Shaping a minibinder interface with PTS Man IIA

The target was PTS Man IIA from Lactobacillus, possibly a single domain of the protein: MQIILASHSQMANGVKKTVELIMGQQPNLHAIAAYDDEQESLEKLVTTHIEKNPHDKFLFLTDIIGGSVNTTIAQIIDDKKNMFLITGMNLPLVLTILTTKMDNYSSEQIASKLEDFFKEARKELKVVHVAAQEAEDF

The starting design was a helical minibinder of 78 residues: SSAERKARLVAEARALVGEMNNEGVDERKVRRLLEVLRELRKEDPEVAAAFLIFAATVFRLQGAEGALAQVERMRASQ

Predicted complex (target, then binder):
């Protein structure tokens, strides 16, 4: 299964780079930074990935819901049963996806897992309660 | 050098968590991982924190509650 991180700016590249530091190279993980004046369009970049692996399943993860990256990818993958779209990219979410073994999952099994990925990743999204500084001192 | 020592610690941490992700939790590997991450935290606390997230994710997905508790105790310590 191919995992495509896509963002309007450099968020996708930053997350991919951090994942590679921790997990090493992930040949099925790709990043698209959609904002460059002289770069190919987002549509072309996405369709190139799809055409390169025409028999694979795809999970697209975007930075924010309802932005141009998210809506463009939603239009491209519309009605395709082997392609999935989630949003709210963050490092724990990508780690959870890459750690989950889905090689033999059907499209229905993958679809049923998407909420579980968010539930697992949410365990790393916390209010940090800073303890009161000890009696001042110096 | 400090860069060479950090690179070795990173490589060992990655190998240990990766092996347990593929083969299941091993208590000797958990103990070694925590030793490596404790040393890595001295060299680069942000990288060590990221590895602790990765380890916690692996152990939660495997239902390895004992290993997860050890990771969480280390995350709570300074």
């Amino acid at each position: 299964m191919q995992i495509i991180l896509a963002s309007h700016s450099q968020m996708a590249n930053g997350v991919k780079k951090t994942v590679e530091l921790i997990m090493g190279q992930q040949p099925n993980l790709h990043a698209i930074a959609a904002y460059d004046d002289e770069q190919e369009s987002l549509e072309k970049l996405v369709t190139t990935h799809i055409e390169k692996n025409p028999h694979d399943k795809f999970l697209f993860l975007t930075d924010i819901i309802g932005g141009s990256v998210n809506t463009t990818i939603a239009q491209i993958i519309d009605d395709k049963k082997n392609m999935f779209l989630i949003t709210g990219m963050n490092l724990p979410l990508v780690l959870t996806i890459l750690t989950t073994k889905m090689d033999n999952y059907s499209s229905e099994q993958i679809a049923s897992k998407l909420e579980d990925f968010f539930k697992e990743a949410r365990k790393e999204l916390k209010v940090v309660h800073v303890a009161a500084q000890e009696a001042e001192d110096f | 050098s400090s860069a060479e020592r950090k690179a070795r610690l990173v490589a060992e941490a990655r190998a240990l968590v990766g092996e347990m992700n593929n083969e299941g939790v091993d208590e000797r590997k958990v103990r070694r991982l925590l030793e490596v991450l404790r040393e890595l935290r001295k060299e680069d606390p942000e990288v060590a924190a990221a590895f602790l997230i990765f380890a916690a994710t692996v152990f939660r997905l495997q239902g390895a509650e004992g290993a997860l508790a050890q990771v969480e105790r280390m995350r709570a310590s300074q």

The site was mostly helical. On the target, Thr18, Leu21, Ile22 and Met23 formed a largely nonpolar patch, Leu91, Leu95, Thr96, Thr99 and Thr100 offered a mix of hydrocarbon and hydroxyl groups, and Lys113, Asp116, Glu120, Lys123 and Glu124 made a charged flank. The binder faced this surface with its first, third and fourth helices.

Each step made one or more substitutions in the parent, meaning the best design so far, and was compared with it. All structures and effects described here came from computation, and none was measured in the laboratory.

Phenylalanine in place of Asn21, on the binder's first helix, was predicted to weaken binding greatly. The asparagine had only grazed target Thr99 and Lys101, and the variant could not be placed reliably on the target. With so little contact to lose, the trouble may have been fitting a large, rigid ring there.

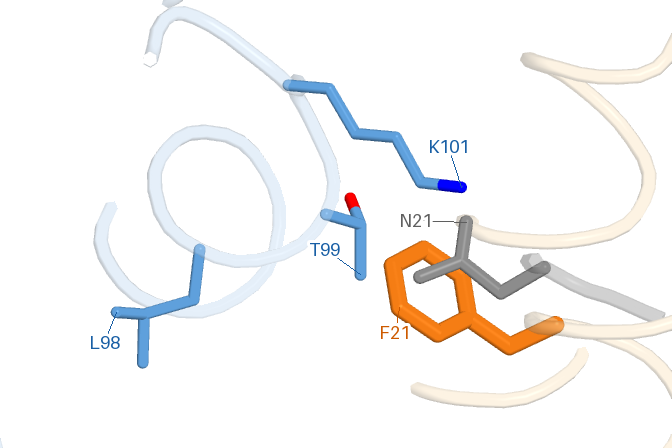
Phenylalanine (orange) in place of binder Asn21 (gray), with target Leu98, Thr99 and Lys101 in blue. Dashes in these pictures mark polar contacts in a single prediction; only those that persist from model to model count as bonds in the text.

Leucine in place of Arg14, on the same helix, made the design far less likely to bind, by the model. The arginine had donated a hydrogen bond to the backbone of target Leu21 while lying against Ile22, Met23 and Gly24. No dependable complex emerged with leucine, whose side chain can cover nonpolar surface but cannot form that bond.

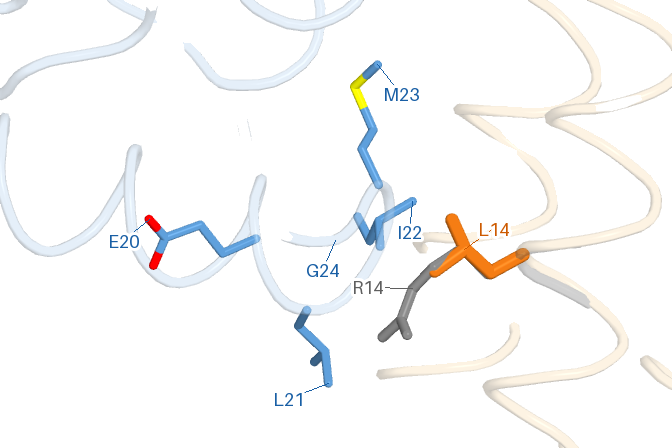
Leucine in place of Arg14, laid onto the parent's pose beside target Glu20 to Gly24.

With phenylalanine in place of Arg14, the design was predicted to bind much worse. Its position on the target became uncertain, suggesting that a larger nonpolar group did not make up for arginine's reach and polar tip.

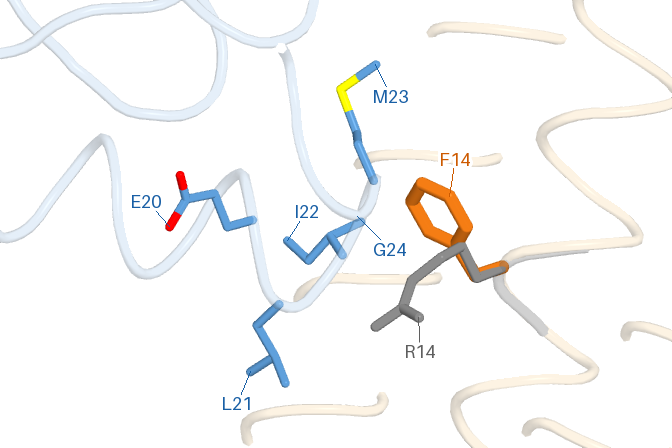
Phenylalanine in place of Arg14, laid onto the parent's pose beside target Glu20 to Gly24.

Leucine in place of Ala50, on the third helix, was predicted to strengthen binding. Alanine had scarcely reached target Ile22, whereas leucine rested against Thr18, and binder Leu61 also picked up a contact with target Thr96. The longer aliphatic side chain probably filled spare room beside the nonpolar patch. This variant became the parent.

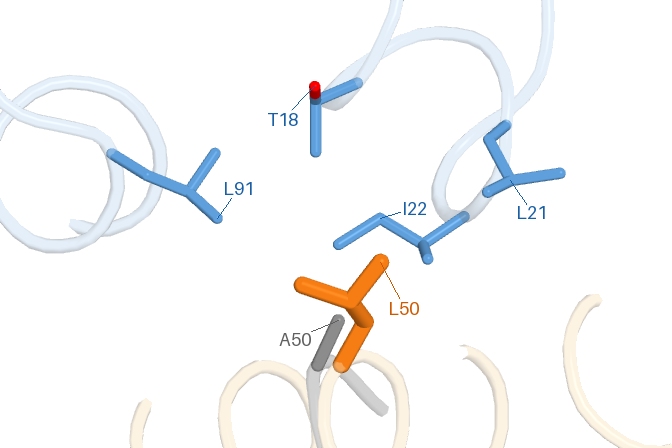
Leucine in place of Ala50, with target Thr18, Leu21, Ile22 and Leu91.

Asparagine in place of Gln78, at the binder's C-terminus, was predicted to be harmless but no help. Neither amide made lasting contact with the target, and the parent was kept.

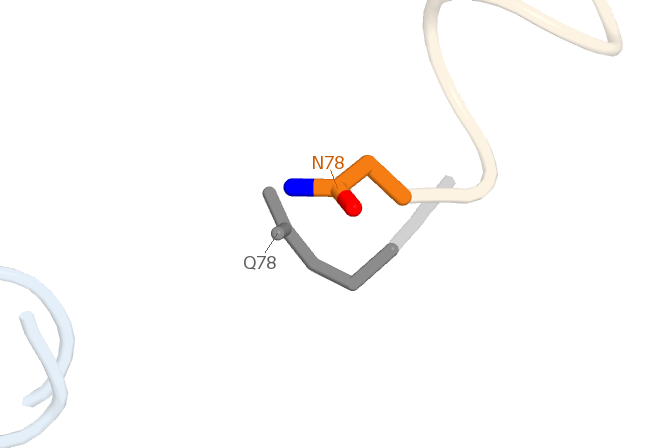
Asparagine in place of Gln78, with no target residue near enough to draw.

Lysine in place of Ala56, on the third helix, was predicted to be harmful. Where alanine had just brushed target Glu124, lysine formed a salt bridge with it, and binder Arg60 gained contact with target Glu120. However, binder Arg14 drew away from target Ile22, and binder Leu61 from target Thr96. Charges pay a cost for shedding water, so the new ion pair may not have repaid the lost packing.

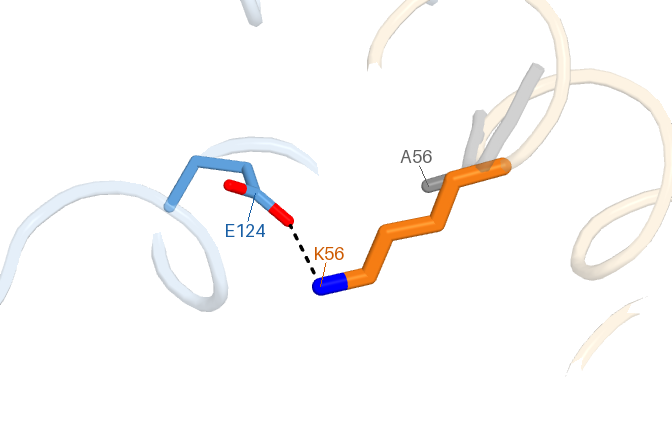
Lysine in place of Ala56, with target Glu124.

The next step combined asparagine in place of Arg14, serine in place of Phe51 and tryptophan in place of Arg75, and was predicted to weaken binding severely. In the parent, these residues had supplied, respectively, the bond to the target backbone, a ring against target Ile22 and a salt bridge from the fourth helix to target Glu124. The variant had no trustworthy bound arrangement, and the blame could not be divided among the three.

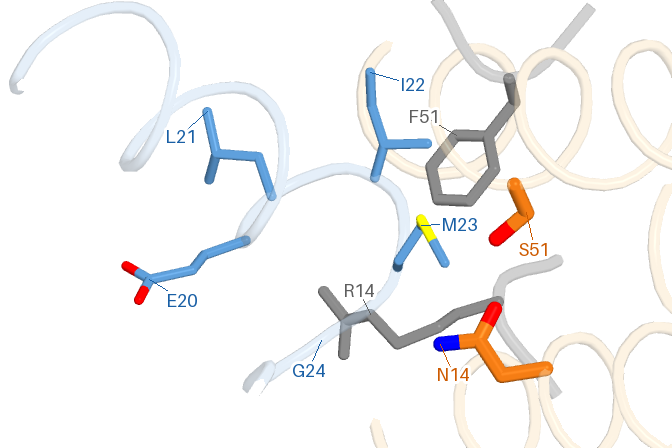
Asparagine in place of Arg14 and serine in place of Phe51, with target Glu20 to Gly24.

Phenylalanine in place of Leu50 left the design less likely to bind, by the model. The ring kept leucine's contact with target Thr18 and added Ile22 and Leu91, while binder Arg14 gained a hydrogen bond to the backbone of target Ile22. Yet binder Asn21 and Leu61 lost their contacts with target Thr99 and Thr96, respectively. The extra bulk may have shifted the binder, tightening one side of the interface at the expense of the other.

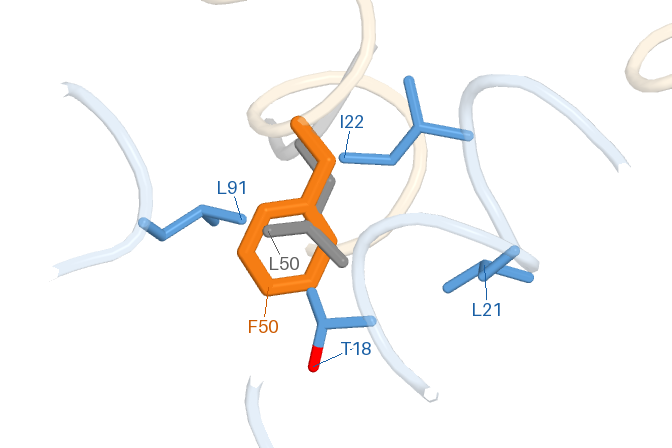
Phenylalanine in place of Leu50, with target Thr18, Leu21, Ile22 and Leu91.

Isoleucine in place of Arg14 was predicted to be very harmful. The modelled complex was unreliable, and the likely cause was again the loss of a donor for the backbone of target Leu21.

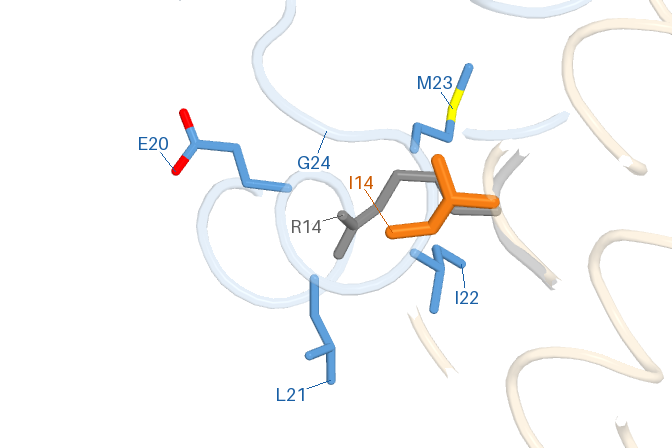
Isoleucine in place of Arg14, laid onto the parent's pose beside target Glu20 to Gly24.

A variant with histidine in place of Leu50, alanine in place of Thr57 and lysine in place of Arg60 was predicted to bind far worse. Along the third helix, the leucine had met target Thr18, the threonine had lain against Leu95 and Thr96, and the arginine had touched Lys123 and paired with Glu124. No clear binding mode remained. Added polarity, lost packing or a shorter cation could each have contributed.

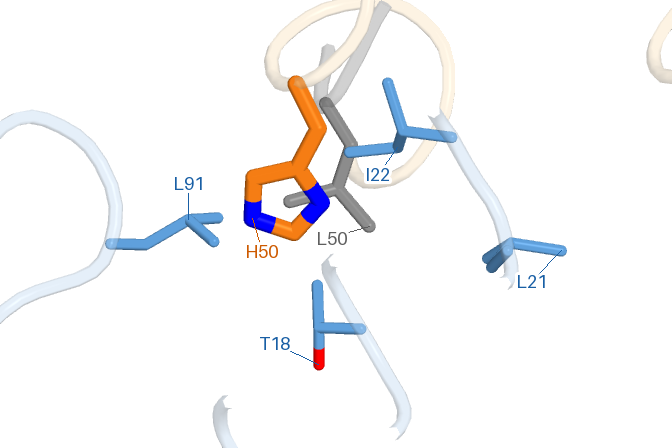
Histidine in place of Leu50, with target Thr18, Leu21, Ile22 and Leu91.

Tyrosine in place of Phe54, on the third helix, made the design more likely to bind, by the model. Both rings sat against target Ile22, Met23 and Thr99, and binder Leu61 lost touch with target Thr96, so the contacts did not explain the gain. Tyr54 was carried forward alongside Leu50.

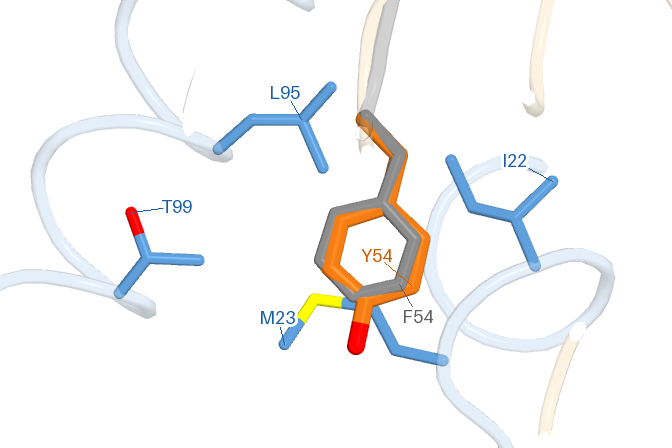
Tyrosine in place of Phe54, with target Ile22, Met23, Leu95 and Thr99.

Leucine in place of Val47, threonine in place of Arg60 and alanine in place of Leu61, all on the third helix, were together predicted to weaken binding. Position 47 remained at the fringe, near target Leu21. Threonine gave up arginine's salt bridge to target Glu124, and alanine lost most of leucine's packing against Thr99 and Glu120. Two like-charge pairings also disappeared, binder Arg60 with target Lys123 and binder Glu72 with target Glu124, but that relief apparently fell short of the losses.

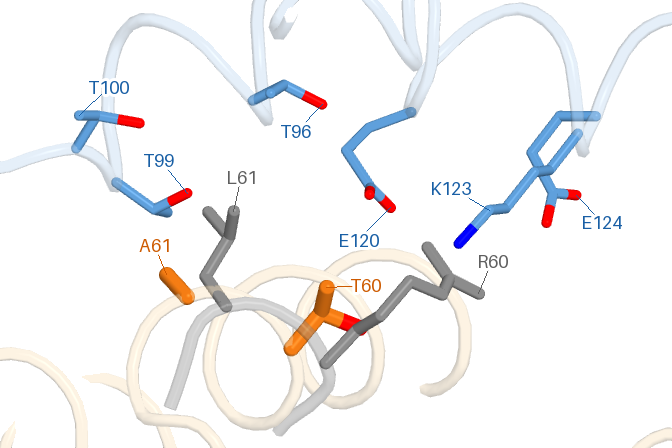
Threonine in place of Arg60 and alanine in place of Leu61, with target Thr99, Glu120, Lys123 and Glu124.

Leucine in place of Asn21, leucine in place of Ile53 and arginine in place of Leu61 were jointly predicted to be helpful. Binder position 21 stayed against target Thr99. On the third helix, Leu53 kept isoleucine's contact with target Glu124 and also reached Leu91 and Leu95. Binder Arg61 lay along target Thr96 and Glu120, hydrogen-bonded to Thr100 and formed a salt bridge with Asp116, although it approached the positive Lys113. Both the nonpolar packing and the polar links were plausible contributors, and all three substitutions passed into the new parent.

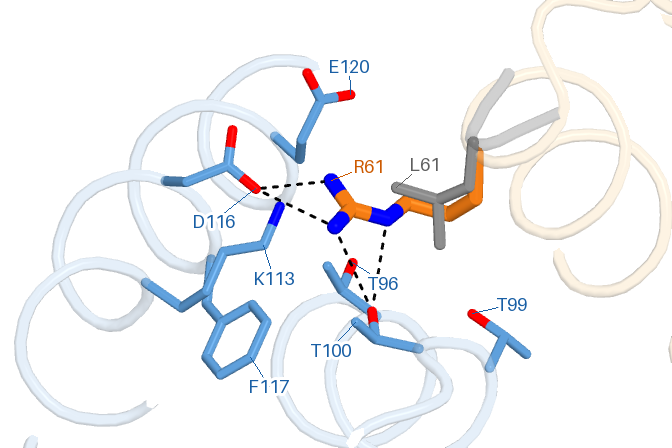
Arginine in place of Leu61, with target Thr96, Thr100, Lys113, Asp116 and Glu120.

Phenylalanine in place of Arg14, made in this parent, was predicted to weaken binding sharply. This time the contacts could be read: the ring covered target Ile22, Met23 and Gly24, and binder Thr57 gained contact with target Thr99, but the hydrogen bond to the backbone of target Leu21 was gone. That supported the inference that packing alone could not do arginine's job.

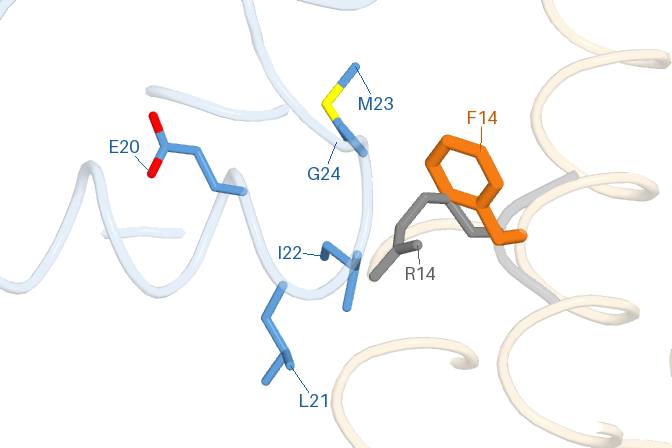
Phenylalanine in place of Arg14, with target Glu20 to Gly24.

With valine in place of Leu53, the design was predicted to bind worse. The shorter side chain lost target Leu91 and only skimmed Leu95 and Glu124. This single change suggested that leucine's reach toward the target's leucines mattered, though valine's lower preference for helices may also have counted.

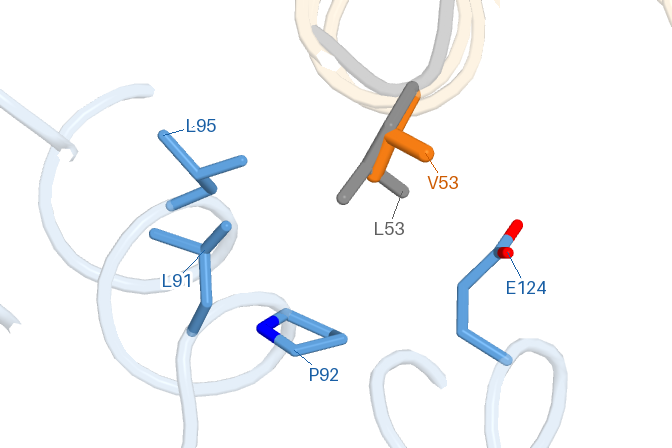
Valine in place of Leu53, with target Leu91, Pro92, Leu95 and Glu124.

Glycine in place of Asn22, leucine in place of Tyr54 and lysine in place of Arg61 left predicted binding about the same. The asparagine, on the first helix, had hardly met target Lys101. Leucine retained the ring's contacts with target Ile22 and Met23 and added Leu95. Lysine lost the salt bridge to target Asp116, but avoided Lys113, kept the hydrogen bond to Thr100 and made another to the backbone of Thr96. Binder Arg14, Leu50 and Leu53 also gained packing. Gains and losses may have cancelled, and the parent was retained.

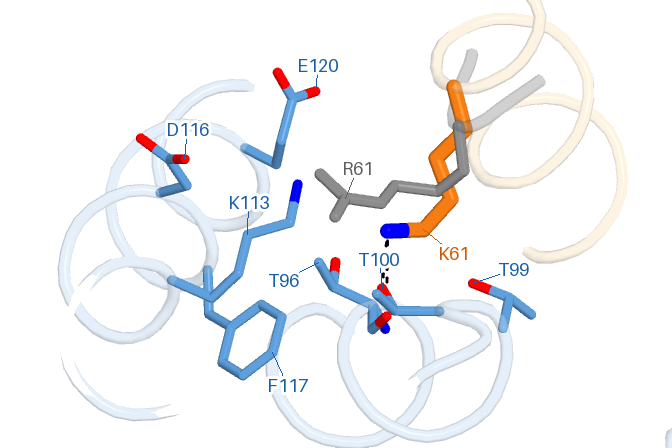
Lysine in place of Arg61, with target Thr96, Thr99, Thr100, Lys113 and Asp116.

The best design overall carried Leu21, Leu50, Leu53, Tyr54 and Arg61, had a confidently modelled interface, and was predicted to bind far better than the start. Its sequence was: SSAERKARLVAEARALVGEMLNEGVDERKVRRLLEVLRELRKEDPEVAALFLLYAATVFRRQGAEGALAQVERMRASQ

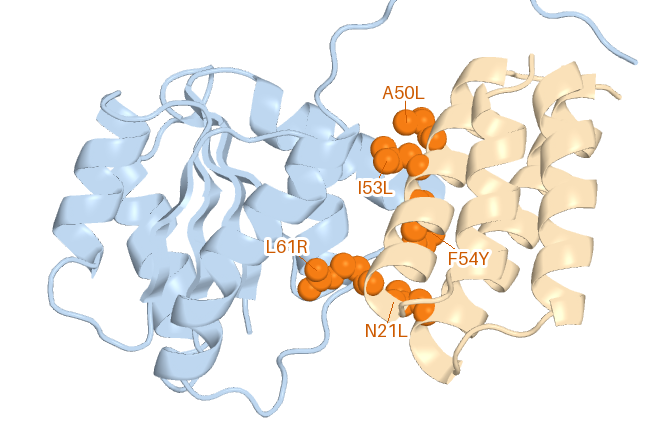
The whole final complex, with the target pale blue, the binder pale orange and the side chains that differ from the start as orange spheres.

Against this target, the predictions most consistently favored arginine at binder position 14, bonded to the backbone of target Leu21. Along the third helix, they favored leucine at 50 against target Thr18 and leucine at 53 against target Leu91 and Leu95. Binder Phe51 and Tyr54 covered the patch around target Ile22, with tyrosine preferred to phenylalanine at 54 and leucine tolerated there in combination. Toward the charged flank, the favored design had a long, positive hydrogen-bond donor at 61 reaching target Thr100, and arginines at 60 and 75 paired with target Glu124. Those three positions were varied only in groups, and leucine at binder position 21 likewise arrived with other changes, so their individual worth was less certain.

The predictions disfavored nonpolar side chains at binder position 14, phenylalanine at 21 or 50, side chains as short as alanine at 50 or valine at 53, and lysine at 56. An added contact or salt bridge was no guarantee of better predicted binding when packing elsewhere loosened.